# Substitutions in a minibinder for an ArsR family regulator

The target is an ArsR family transcriptional regulator from Actinomycetes.

Target sequence: MTAATPFGPREFQLVLLRRMADHQPDLVEDARRELSATLAEMREANRRWQAMVRAPRGRGSLRRYRSVLGEPETSLRRTVGDLECDALLWPVPLWPELRFEVMAGPGGAVWNEWLVRAPGAPAPALRTLGDLRPWSCTVDEVARAFAPARPMEGSAPTRWALAITAPATAQDSARATAQDSGPAASQGSATAAAPAAGEPRIAEFTWGLFQRLLPR

Starting binder, 90 residues: MSRRRRRDDDDDDDEERVRELRAELLALMEARDNGGMDPEQLQKLLSKPLRAFAPMAPRHDDDDDVYDEIKHFIKMVIFMLFFFHRHHHH

Every structure and every change in binding described here is a computed prediction, not a measurement.

## The binder's helices and connecting loop

Q: Does Y67T/F82I strengthen the binder's predicted binding to the target?

A: No, predicted binding gets weaker. Both substitutions replace aromatic rings in the binder's third helix with smaller, branched side chains. Neither the start nor the mutant docks reliably, so contacts cannot explain the difference.

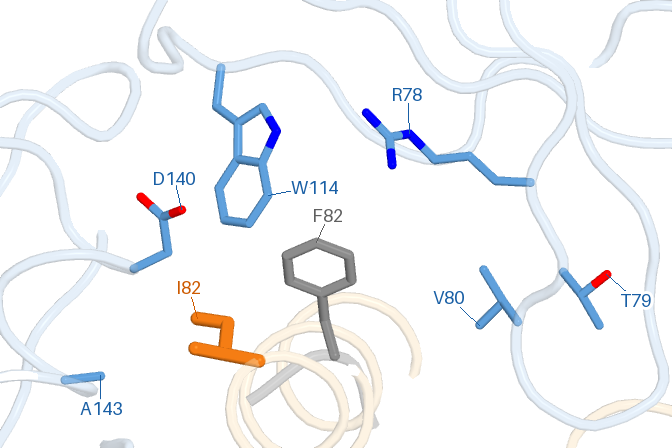
F82I near the target's Val80 and Trp114, with the old side chain gray, the new one orange and target residues blue. Dashes in these pictures mark polar contacts in a single prediction; a bond that most other predictions lack is treated as absent in the text.

Q: How would L50M/H60F change the predicted interaction?

A: It would weaken it. The binder gains a flexible methionine in its second helix and a greasy ring in the following loop, but its placement remains uncertain.

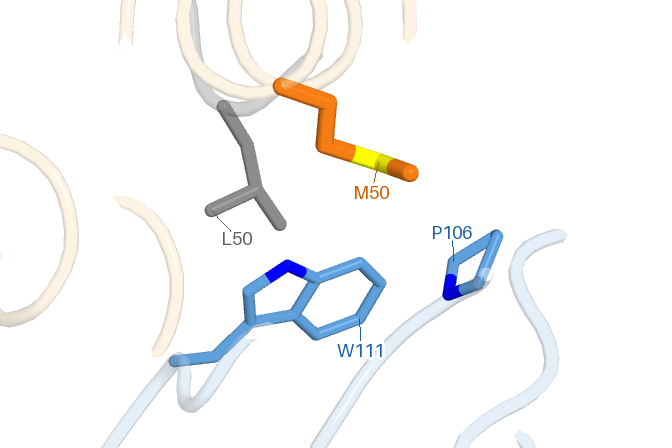
L50M near the target's Pro106 and Trp111, with the old binder superimposed on the new pose.

Q: Is R22E/P58A/D63E predicted to be the better binder?

A: No, it is predicted to be worse. The mutant reverses a charge in the first helix, and removes a rigid proline and lengthens an acid in the loop. There is still no trustworthy pose to interpret.

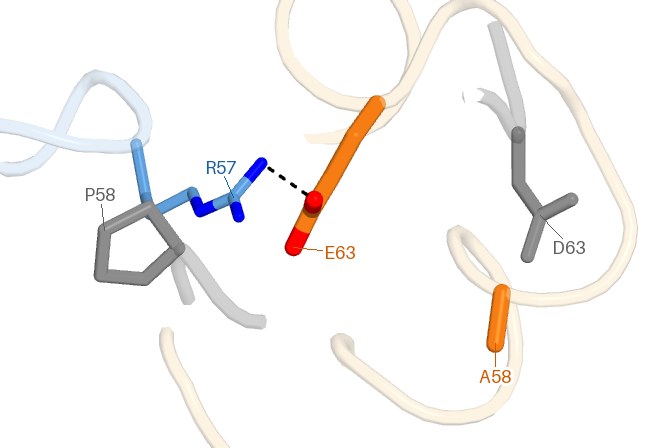
P58A and D63E with the target's Arg57, the old binder overlaid on the new pose.

Q: Does A54P/Y67R strengthen predicted binding?

A: No, it weakens in the model. Proline restricts the loop and arginine adds positive charge to the third helix, with no clear binding mode emerging. The starting sequence remains the best design so far.

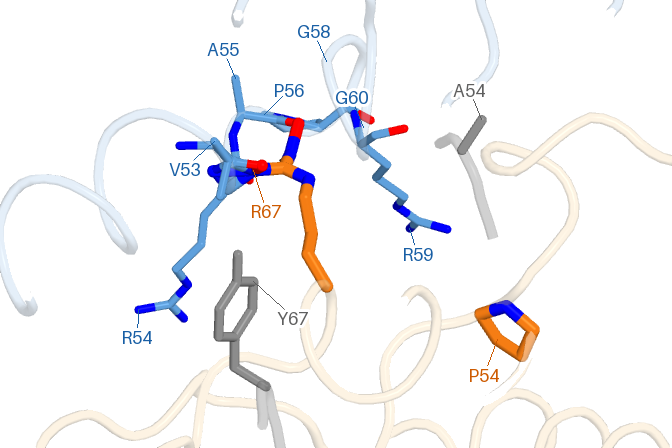
A54P and Y67R near the target's Arg54, Arg59 and Gly60, with the old binder superimposed on the new pose.

## The face of the third helix

Q: How would I78F/R86E change the predicted interaction?

A: It would strengthen it greatly. A well-defined pose appears, with both third-helix substitutions at the interface. The binder's Phe78 packs against the target's Val80, Met103, Trp111 and Asn112, and its Glu86 forms a salt bridge with the target's Arg144.

The broad ring plausibly covers this largely hydrophobic strand surface better than isoleucine, while glutamate attracts a charge that arginine would repel. Their separate contributions are unknown. Both carry forward in the new best design so far.

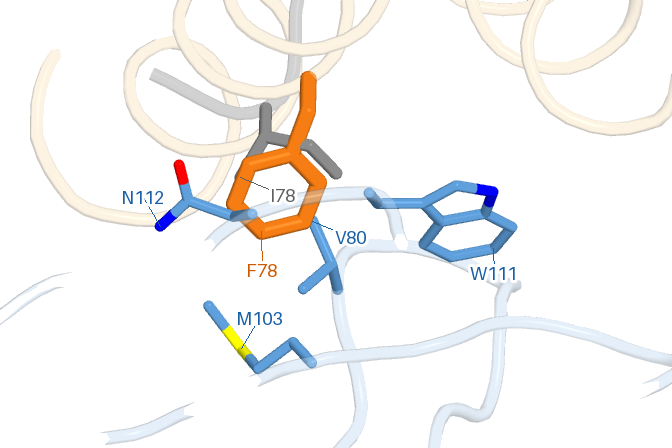
I78F with the target's Val80, Met103, Trp111 and Asn112.

Q: Is M76F/H90Q predicted to bind better?

A: No, it is predicted to be far worse. In the third helix, Phe76 rests against the target's Glu153 as methionine did, and the binder's last residue makes no lasting contact in either form.

The pose shifts, however. Despite new contacts elsewhere, the binder's Arg32 loses its hydrogen bond to the backbone of the target's Pro151, and its Asp33 loses a salt bridge to the target's Arg150. The stiffer ring may be responsible.

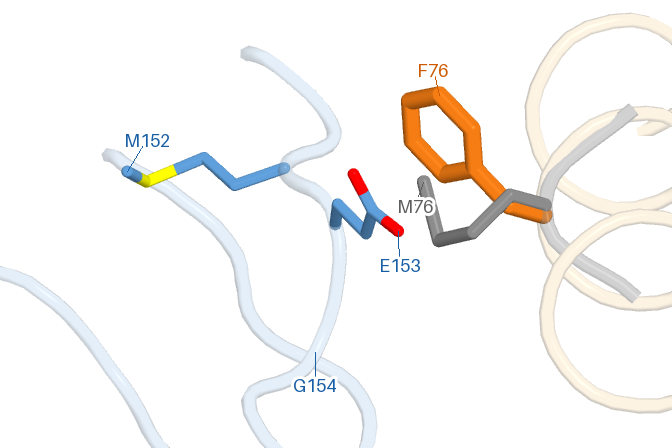
M76F beside the target's Met152, Glu153 and Gly154.

Q: Does Y67L/F79M strengthen predicted binding?

A: No, predicted binding gets much weaker, and the defined pose disappears. In the best design so far, the binder's Tyr67 lies against the target's Arg54, Arg59 and Gly60, hydrogen bonding to the glycine's backbone. Its Phe79 nestles among the target's Trp114, Val139, Pro151 and Trp160.

Leucine cannot make that side-chain hydrogen bond, and methionine lacks a flat face for the tryptophans. Either loss could matter.

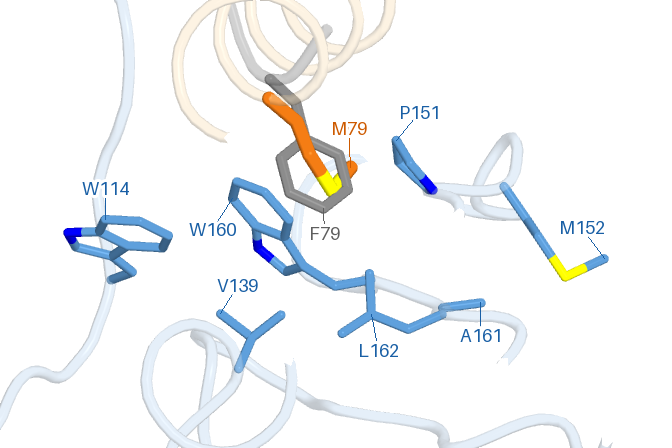
F79M among the target's Trp114, Val139, Pro151 and Trp160.

Q: How would M29S/L46I/F82H change the predicted interaction?

A: It would weaken it sharply, leaving no reliable pose. Before substitution, the binder's first-helix Met29 only grazes the target's Glu153, its second-helix Leu46 contacts the target's Trp111, and its Phe82 covers the target's Val80 and Trp114. Polar histidine probably suits that greasy patch poorly, though the other substitutions may share the blame.

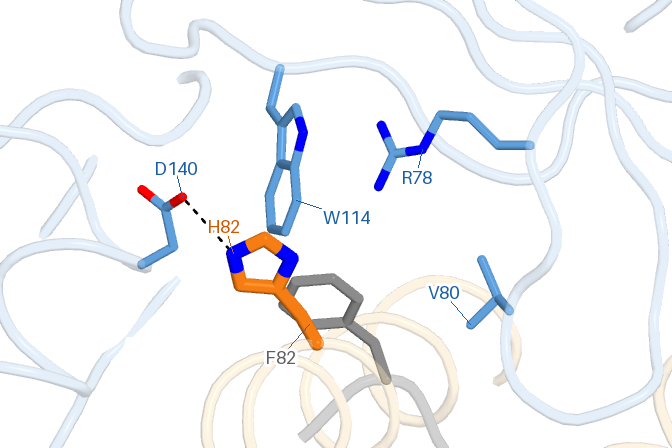
F82H with the target's Arg78, Val80, Trp114 and Asp140.

Q: Is F78M/H87R predicted to be the better binder?

A: No, it is predicted to be far worse, with no dependable placement. The binder gives up the Phe78 ring that spans the target's Val80, Met103, Trp111 and Asn112, while His87 only brushes the target's Ala143. Both isoleucine and methionine at 78 accompany uncertain docking, which suggests that the ring matters. Arg87 might also be repelled by the target's Arg144.

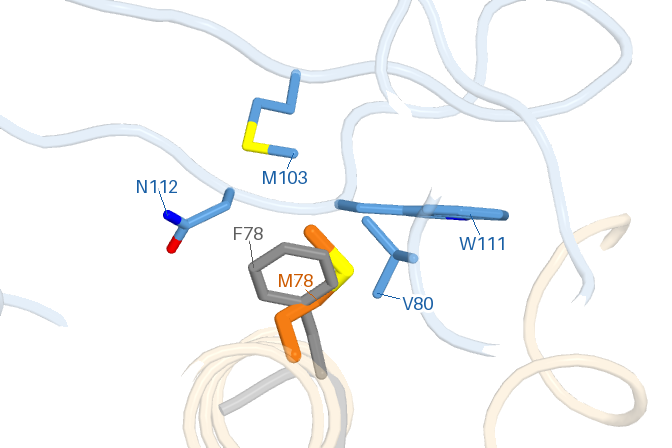
F78M against the target's Val80, Met103, Trp111 and Asn112.

## The second helix and adjoining loop

Q: Does L46Y/M56E/F84Y strengthen predicted binding?

A: Yes, it strengthens binding in the model. In the binder's loop, Met56 has no steady partner, whereas Glu56 forms a salt bridge with the target's Arg63. Nearby, the binder's Pro55 gains packing against the target's Ser61 and Ala109, and its Gln43 meets the target's Gly81.

Tyr46 gives up leucine's contact with the target's Trp111, and binder position 84 stays off the interface. The new charge pair is the likeliest benefit, although it is not tested alone. All three substitutions join the best design so far.

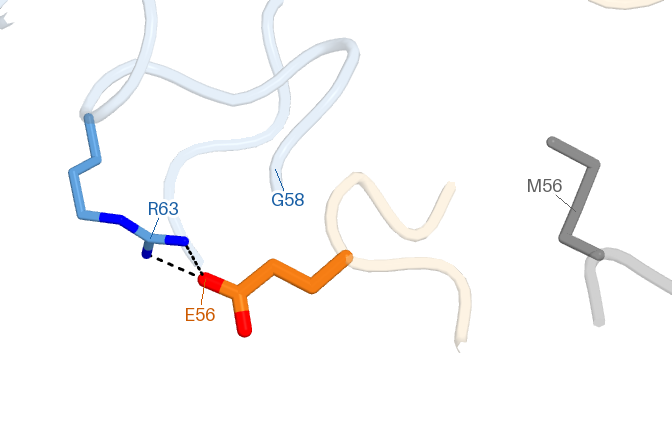
M56E with the target's Gly58 and Arg63, the old binder overlaid on the new pose.

Q: How would L50D/P55H change the predicted interaction?

A: It would weaken it substantially. The binder's Leu50 packs against the target's Leu83 and Trp111 and hydrogen bonds to that tryptophan through its own backbone. Asp50 keeps none of this, probably because charge is costly to bury there. The binder's Pro55 sits on the target's Gly60, Ser61 and Ala109, but His55 merely skims the target's Ser155 in a shifted pose.

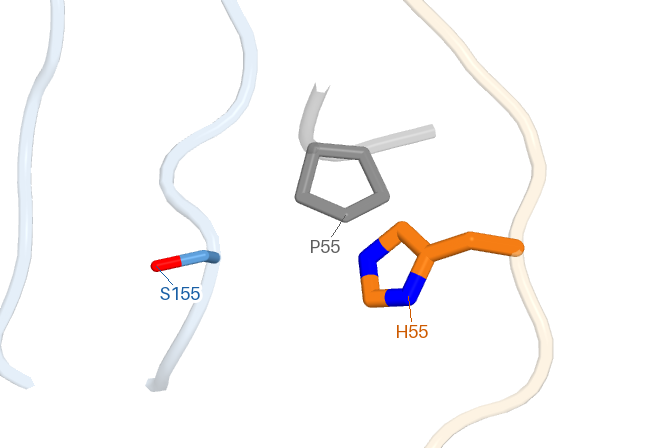
P55H near the target's Ser155, with the old binder superimposed on the new pose.

## The third helix and its flanks

Q: Is F73K/F82I/H87N predicted to bind better?

A: No, it is predicted to be far worse. Binder position 73 has no steady contact either way. Ile82 retains the target's Val80 and Met103 but loses its Trp114. The binder's His87 hydrogen bonds to the target's Asp140 and packs on Ala143 and Arg144, which Asn87 scarcely reaches. The pose moves, and the smaller side chains may hold this helix end less firmly.

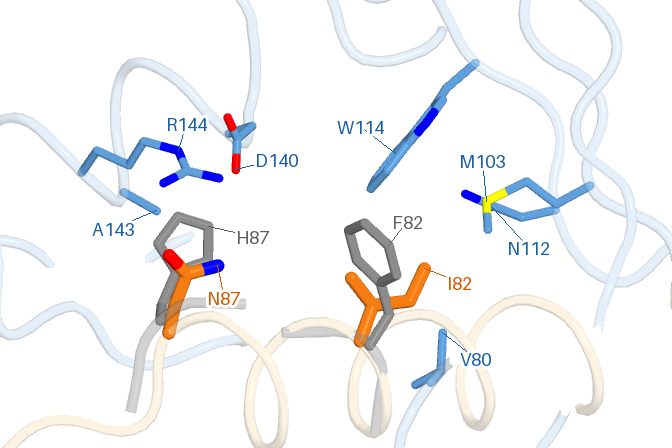
F82I and H87N with the target's Val80, Met103, Trp114, Asp140, Ala143 and Arg144.

Q: Does D63E/M76F/H87N strengthen predicted binding?

A: No, predicted binding gets much weaker. The binder's loop residue 63 stays marginal, and its Phe76 adds contact with the target's Met152. Asn87 again lacks histidine's hydrogen bond to the target's Asp140. The binder shifts and its Arg32 leaves the target's Pro151, as in the earlier mutant containing M76F, so extra local packing may come at a cost elsewhere.

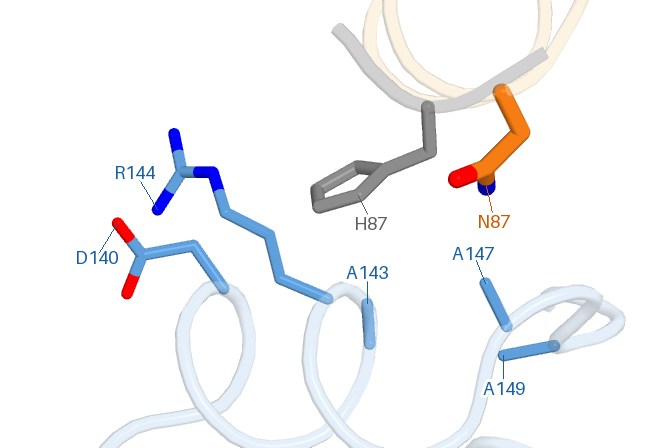
H87N near the target's Asp140, Ala143, Arg144, Ala147 and Ala149.

Q: How would S47N/D63E/F82I change the predicted interaction?

A: It would weaken it greatly. The binder's second-helix Ser47 hydrogen bonds to the target's Asp82 and touches its Leu83. The larger Asn47 does neither, and Glu63 stays peripheral as the pose shifts. Ile82 again misses the target's Trp114, supporting the inference that this site wants phenylalanine's reach.

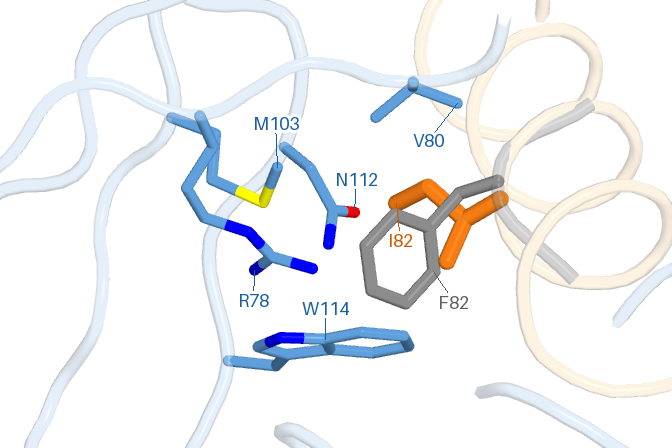
F82I with the target's Val80, Met103 and Trp114.

Q: Is P55Q/F79L/E86P predicted to be the better binder?

A: No, it is predicted to be far worse. The pose changes, and the binder's Gln55 loses proline's packing. Leu79 keeps the target's Pro151 and Trp160 but loses Trp114 and Val139. Pro86 forfeits glutamate's salt bridges to the target's Arg78 and Arg144, and may distort the helix. Any of these could contribute.

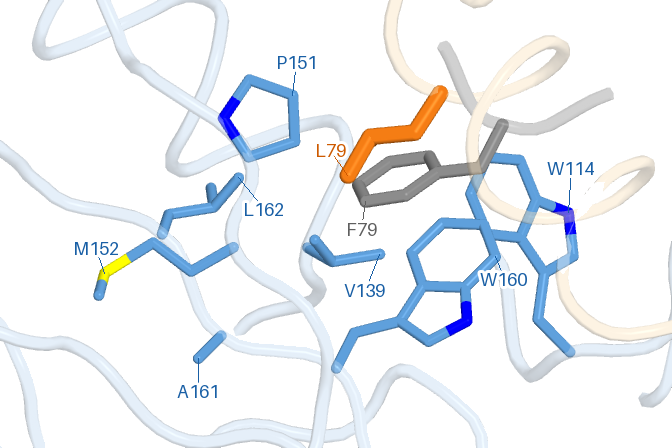
F79L among the target's Trp114, Val139, Pro151 and Trp160.

## What the target wants from a binder

The best design overall is L46Y/M56E/I78F/F84Y/R86E, which has a confidently modelled interface and is predicted to bind far better than the start.

Final sequence: MSRRRRRDDDDDDDEERVRELRAELLALMEARDNGGMDPEQLQKLYSKPLRAFAPEAPRHDDDDDVYDEIKHFIKMVFFMLFFYHEHHHH

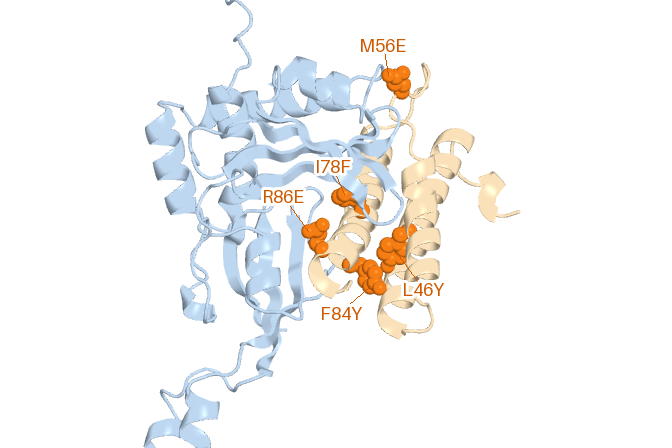
The final complex, with the target pale blue, the binder pale orange and side chains that differ from the start as orange spheres.

Although no substitution is tested alone, the predictions favor phenylalanines at binder positions 78, 79 and 82, covering the target's hydrophobic surface around Val80, Met103, Trp111, Trp114 and Trp160. The binder's Leu50 extends this packing, while its Pro55 and Tyr67 fit against the target's loop around Gly60.

Around that core, they favor acids at binder positions 56 and 86, facing the target's Arg63 and its Arg78 and Arg144, respectively. The binder's Ser47 and His87 supply hydrogen bonds to the target's Asp82 and Asp140.

They argue against replacing the core rings with aliphatic or polar side chains, putting charge at binder position 50 or proline at 86, and swapping Met76 for a ring, which accompanies a shifted pose both times it is tried.